# Mutating a minibinder against a YkgJ family protein

The target is a YkgJ family cysteine cluster protein from a Candidatus Bathyarchaeota archaeon.

Target sequence: MDEPTYYLGHLNYSKDGVEEEIEFFYPSNVEWKCVHCGACCGDVGDRVRMIRLLDKDLDRIKATGEYDFFDDWDEGSFSTLMKKVDGKCVFLTEEGCRIYDDRALLCRMYPFWLERQEDIFVFGVDKGCPGTEKGEPLDEDFFRTLLKMALESMDY

Starting binder: MTKEEVYAEAAKVLTQDNAELVLELLLKIVESGFTSQELIPIKKRIMKRYPFPQVQVFLKKLLRNPDRPPAENLAEVKESYKNREHFQ

Modelled complex:
């Protein structure tokens, strides 16, 4: 399977009146469309799905009246983990995620993942998502929007 | 490392689809004192075979100053690579 070519994109990011041009690498010629399969909400085969939660994710979900949906997490940028039952997120139902409008950052980003090296970000894609190779080709504007959402969520 | 040793090591590493091994090779090449000009054909071979974005970031930071030997950027680039954050 051929790996995609990666292109360099630019995001003008503003926080507290300070503007910064942020560079990011993103995969070219990736097509994606959510097919509502639930793969992002649990373990699939040998892949273990760990949905790490930001403090903002935790606070937002708690504010809807939910509780006892998380476990402590020892290290990293994320403070907690979403609970799973039998390898599936506690919010997954036959009709999909029951907290859809309040999904954690990593759920809103799936199948895309993000890595940061100092001042440069890198997108990757989980080819295990059945929605890959479906839908329209994604461009720099798609990934720029996704990066902005992620940075705002992390209080970058 | 001599150029012949570099090509032999690259042939071995490029069959393995492993970004960490490619980065280890780059470290050996830079520590051997290769110039930015000498790295251009090696970069082309690596980029053609290994499109891993981590390698692209490493090379971009390593070669950011075309008039400066890559070895002068190496310590900073290695430290930033070690301190990568993952949001997956």

All structures and outcomes here are computational predictions about the binding interface, not measurements.

## 1. Q54Y/V57A/E76V

Consider the binder mutations Q54Y/V57A/E76V. Relative to the starting design, our template, predicted affinity falls sharply.

In the template, Q54 hydrogen-bonds to target E115, V57 nestles against target F25, Q117 and I120, and E76 sits near the like-charged target E118. The variant has no reliable bound structure. Disturbing the first two positions may outweigh any relief from charge repulsion.

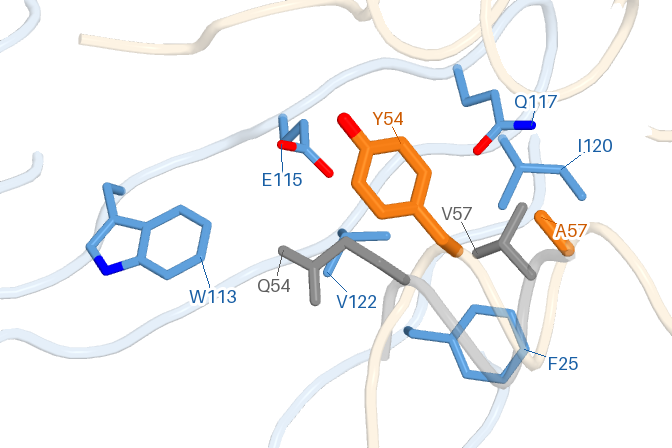
V57A and Q54Y laid onto the template's pose near target F25, E115 and I120, with old side chains gray, new ones orange and target residues blue. In every panel, a dashed line is a polar contact in that particular model; the text counts only contacts that most of the models share.

## 2. P53F/E85S/F87W

Variant P53F/E85S/F87W is predicted to be strongly affinity-lowering.

The template's P53 touches target Y6 and V122. On the binder's terminal strand, E85 forms a salt bridge with target R116, while F87 rests against target F78, L114 and M154. Larger rings may crowd these sites, and serine lacks the charge, but the variant's placement is too uncertain to tell.

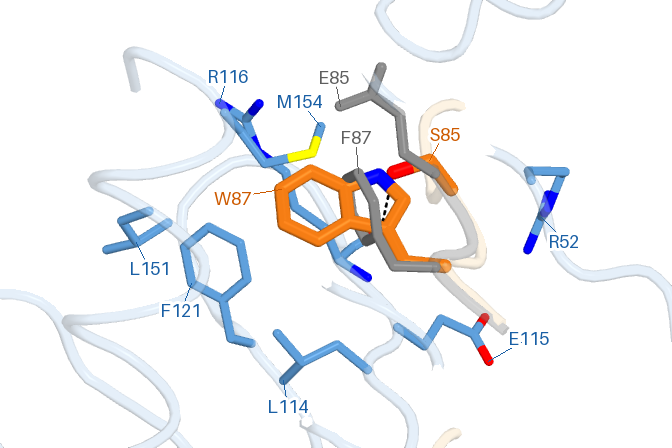
F87W and E85S near target L114, R116 and M154.

## 3. L27D

With L27D, the binder is predicted to grip the target better, and this variant becomes the template.

Position 27, in the binder's second helix, makes no lasting target contact with either side chain, so direct contacts don't explain the gain. Elsewhere, binder R64 gains a salt bridge to target D119, and Q54 replaces S80 in hydrogen-bonding to target Q117. Binder E76 also loses its close approach to target E118.

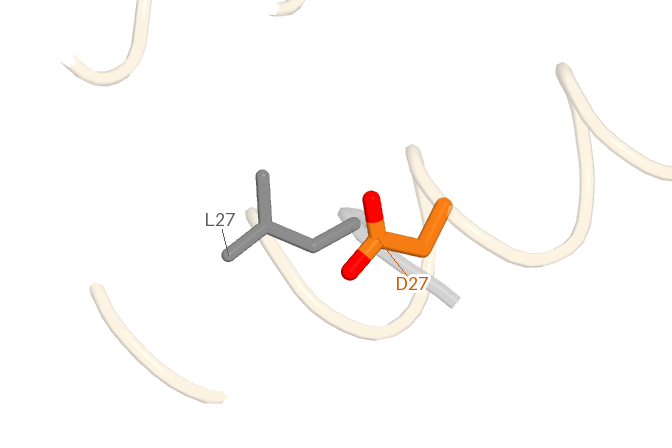
L27D, with no target residue near enough to draw.

## 4. V57L

Consider V57L. Computed affinity drops far below the template's.

V57, in the binder's fourth helix, leans on target F25. Leucine is also hydrophobic, yet no dependable complex emerges. It branches farther from the backbone than valine, which suggests that shape matters here.

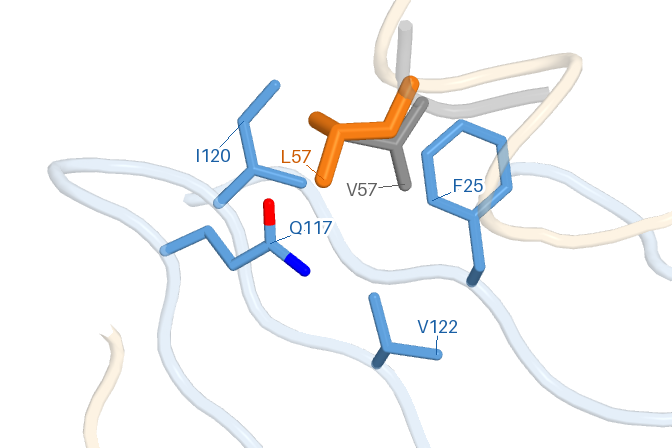
V57L beside target F25, Q117, I120 and V122.

## 5. P51K/V57I/R84W

Variant P51K/V57I/R84W is modelled as severely affinity-lowering.

In the template, loop residue P51 touches target T5, V57 meets target F25, and loop residue R84 pairs its charge with target E115. Losing proline's rigidity or swapping arginine for a bulky ring could hurt, but without a trustworthy structure no single mutation can be blamed.

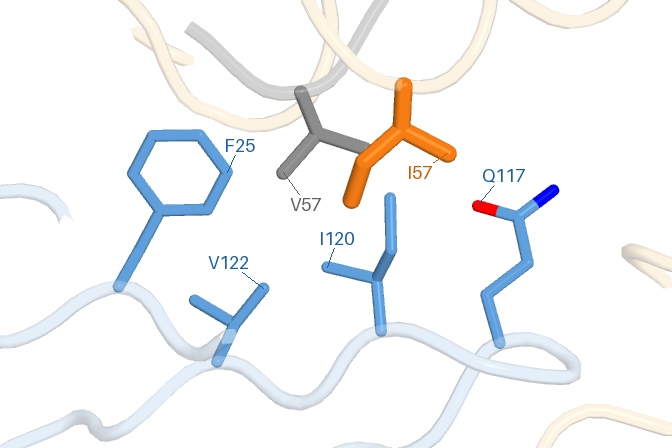
V57I near target F25, I120 and V122.

## 6. S80H/Q88W

With S80H/Q88W, the binder is expected to grip the target worse.

In the fifth helix, H80 presses against target E118, which serine only grazed. At the binder's tip, W88 keeps glutamine's contact with target W113 but loses the backbone hydrogen bond to target R52. The salt bridge from binder K61 to target E118 also disappears, so the added bulk may cost more than it earns.

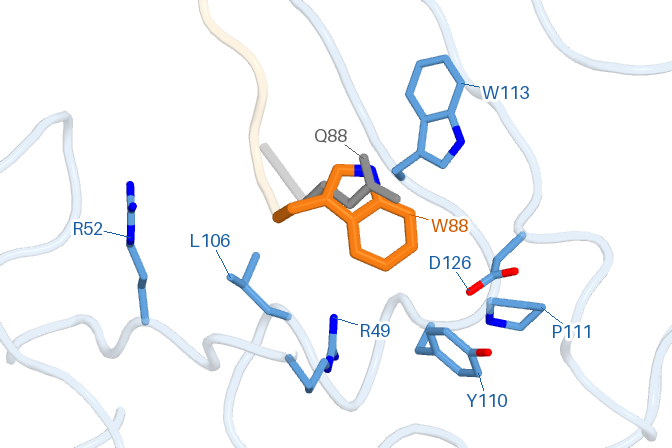
Q88W near target R52, L106 and W113.

## 7. V57I/E85L

Consider V57I/E85L. Relative to the template, predicted affinity is lowered.

I57 reaches target I120 as well as F25. L85 keeps the backbone hydrogen bond to target R116 and lies against that residue, but cannot form glutamate's salt bridge. That loss may contribute, though other contacts move too: binder R64 switches from target D119 to E118.

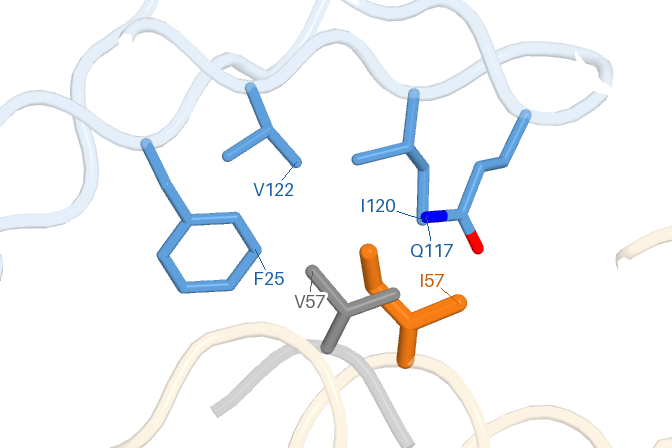
V57I with target F25, Q117 and I120.

## 8. Y81F/E85M

Variant Y81F/E85M is computed to weaken binding greatly.

The template's Y81, in the fifth helix, only brushes target Q117, while E85 pairs with target R116. The mutations remove a hydroxyl and a negative charge. Either loss could matter, and the variant cannot be reliably placed on the target.

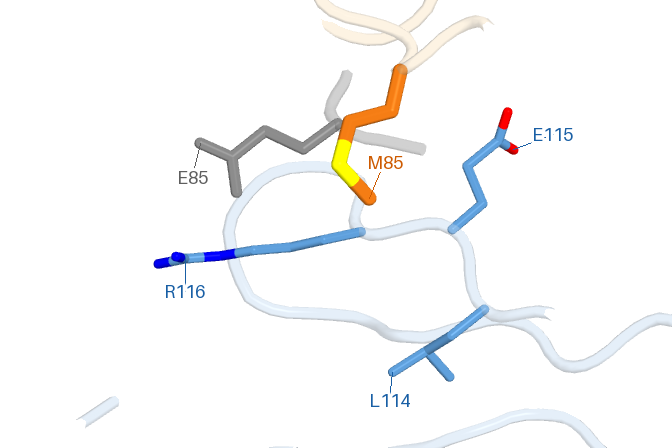
E85M laid onto the template's pose beside target L114, E115 and R116.

## 9. F52Y/R84Y

With F52Y/R84Y, the binder's predicted grip is far worse.

Both positions lie in binder loops, with F52 against target E3 and R84 salt-bridged to target E115. A rigid ring may fit poorly where flexible arginine lay, but there is no credible complex to check, and F52Y could share the blame.

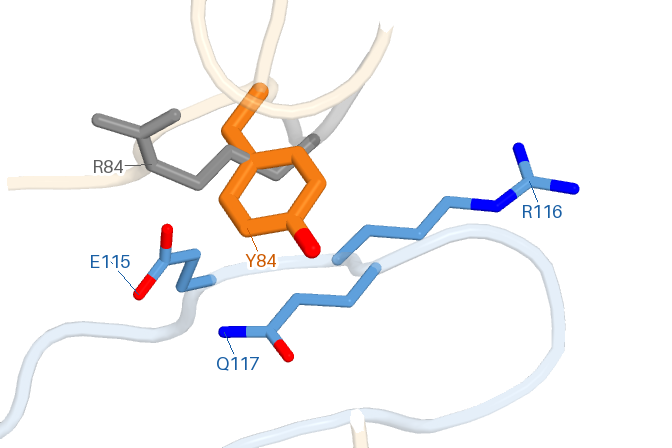
R84Y beside target E115, R116 and Q117.

## 10. K61W/Y81T

Consider K61W/Y81T. Modelled affinity falls steeply.

From the fourth helix, the template's K61 forms salt bridges with target E118 and D119 and touches target I120. Tryptophan seems a poor match for that acidic loop, while threonine removes the ring that skims target Q117. The variant's binding arrangement is unresolved, so both explanations are tentative.

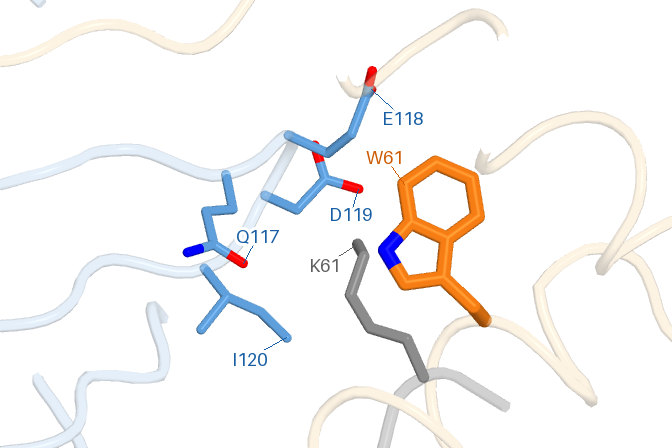
K61W near target E118, D119 and I120.

## 11. Q88E

Variant Q88E is predicted to be affinity-preserving, and the template keeps Q88.

Glutamate retains both the backbone hydrogen bond to target R52 and the contact with target W113. The two side chains have similar shapes, and the added charge brings no apparent benefit.

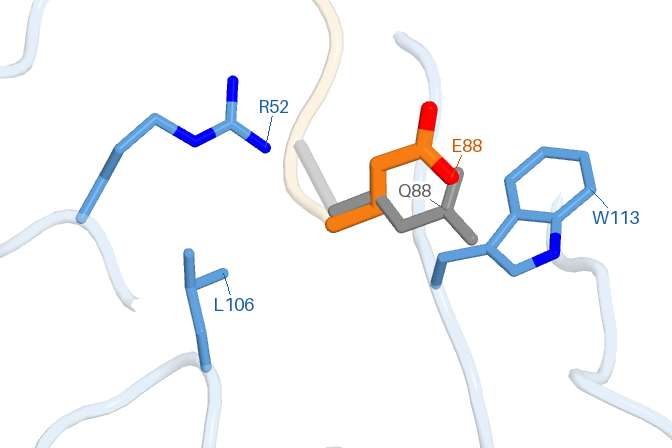
Q88E beside target R52, L106 and W113.

## 12. F34Y/Q56F

With F34Y/Q56F, the modelled binder grips the target better, and both mutations join the template.

In the fourth helix, Q56 touched only target F25, whereas F56 spreads across target L8, E23 and F25. An aromatic ring plausibly suits this partly hydrophobic strand surface. Binder loop position 34 has no stable target contact before or after, making Q56F the likelier contributor, though it is not tested alone. The gain comes despite binder E85 losing its salt bridge to target R116.

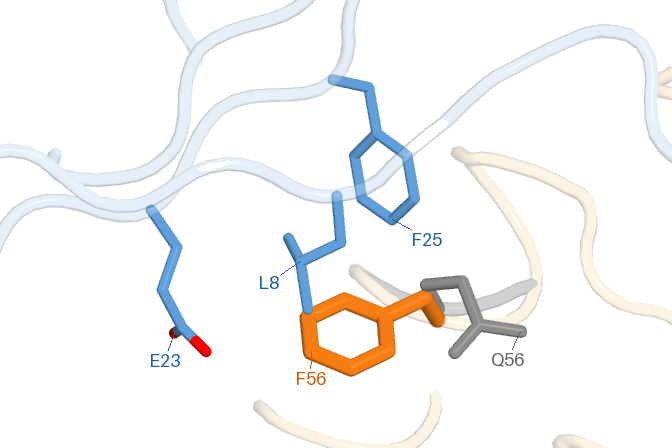
Q56F near target L8, E23 and F25, with the old binder laid onto the new pose.

## 13. F52N/L63E/E72Q

Consider F52N/L63E/E72Q. Predicted affinity rises sharply, and all three mutations enter the template.

None of the old side chains holds a steady target contact. N52 now just skims target Y6 and F25, while the binder's helical E63 and Q72 still make no lasting contact.

The binder shifts its pose, however, bringing its T15 against target D2, M47 against target F25, and Y50 against target P4. This new packing may outweigh lost hydrogen bonds to target E115 and S77. The contacts don't reveal which mutation causes the shift.

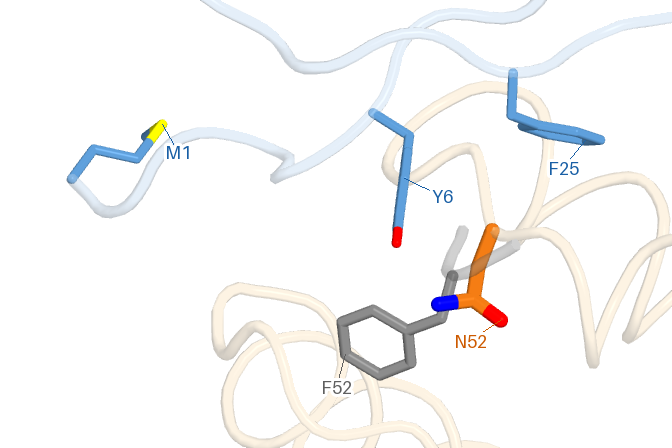
F52N near target M1, Y6 and F25.

## 14. Y81K/R84N

Variant Y81K/R84N is computed to be strongly affinity-lowering.

In the template, Y81 and R84 both rest on target Q117, and R84 also lies along target E115, forming a salt bridge. Lysine and the short, polar asparagine may fail to replace that packing, though no convincing complex is available to confirm it.

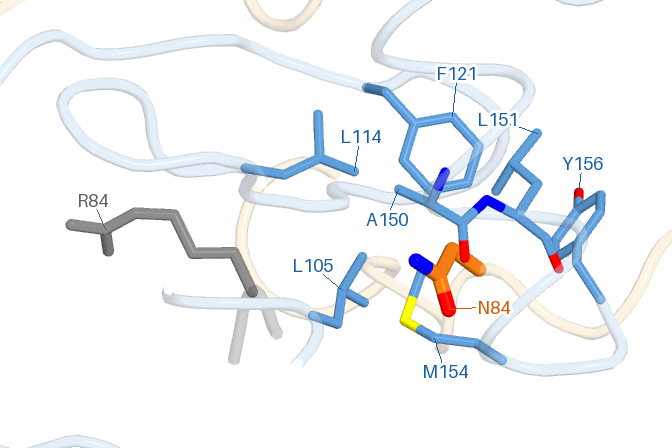
R84N laid onto the template's pose, with target L114, F121 and M154 among the residues drawn.

## 15. K61S/E76V/R84V

With K61S/E76V/R84V, the expected grip is about the same, so the template stays.

S61 gives up the salt bridge to target E118, which binder position 76 still only grazes. V84 loses the salt bridge to target E115 but keeps its packing against target E115 and Q117. Neither bridge seems essential in this combination, although removing the binder's negative E76 may offset their loss.

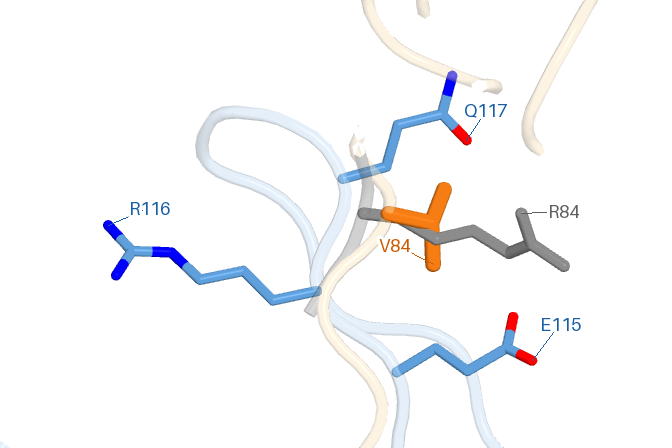
R84V beside target E115, R116 and Q117.

## 16. F56L/V57I

Consider F56L/V57I. Predicted affinity is essentially unchanged, and the template is kept.

L56 retains target F25 but loses the ring's contacts with target E23 and I120. I57 keeps valine's contact with target I120 and adds target Q117 and E118. The losses and gains at these neighbouring helix positions may cancel.

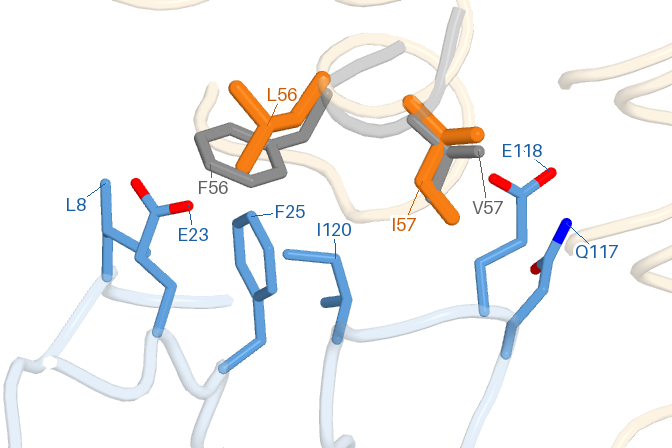
F56L and V57I near target E23, F25, Q117 and I120.

## What the predictions favor

The best design is variant 13, which carries L27D/F34Y/F52N/Q56F/L63E/E72Q and is predicted to bind far better than the start.

Final binder: MTKEEVYAEAAKVLTQDNAELVLELLDKIVESGYTSQELIPIKKRIMKRYPNPQVFVFLKKLERNPDRPPAQNLAEVKESYKNREHFQ

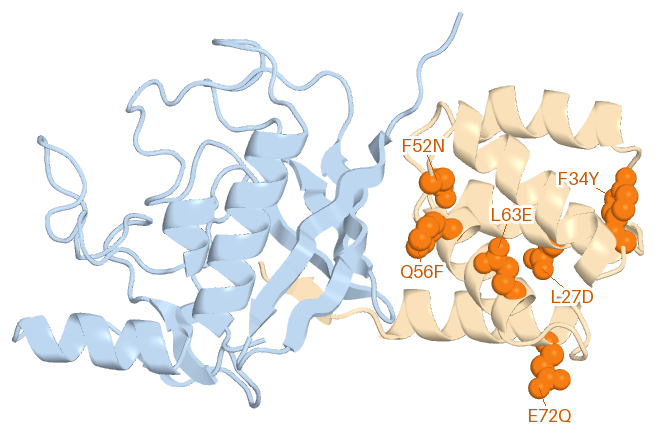
The final complex, with the target pale blue, the binder pale orange and side chains that differ from the start as orange spheres.

The predictions favor hydrophobic cover over target Y6, F25, I120 and V122, supplied by binder M47, P51, P53, F56 and V57. Phenylalanine suits position 56, with leucine tolerated alongside V57I. Position 57 appears to prefer branching close to the backbone: valine is safest, isoleucine is tolerated in one combination, and leucine alone is very costly.

The binder's terminal strand pairs its backbone with target R116 and L114 through E85 and F87. Keeping glutamate and phenylalanine there is prudent, since every variant replacing them fares worse, though always with other mutations present. Binder position 88 accepts glutamine or glutamate against target W113.

Positive binder residues K60, K61, R64 and R84 match target E23, E118, D119 and E115 respectively, although some of these bridges can be spared. The predictions also favor polar side chains at binder positions with little direct contact: D27 alone, and N52, E63 and Q72 as a group. They discourage combinations that put larger aromatic rings at binder positions 53, 54, 61, 84, 87 or 88, or that replace Y81.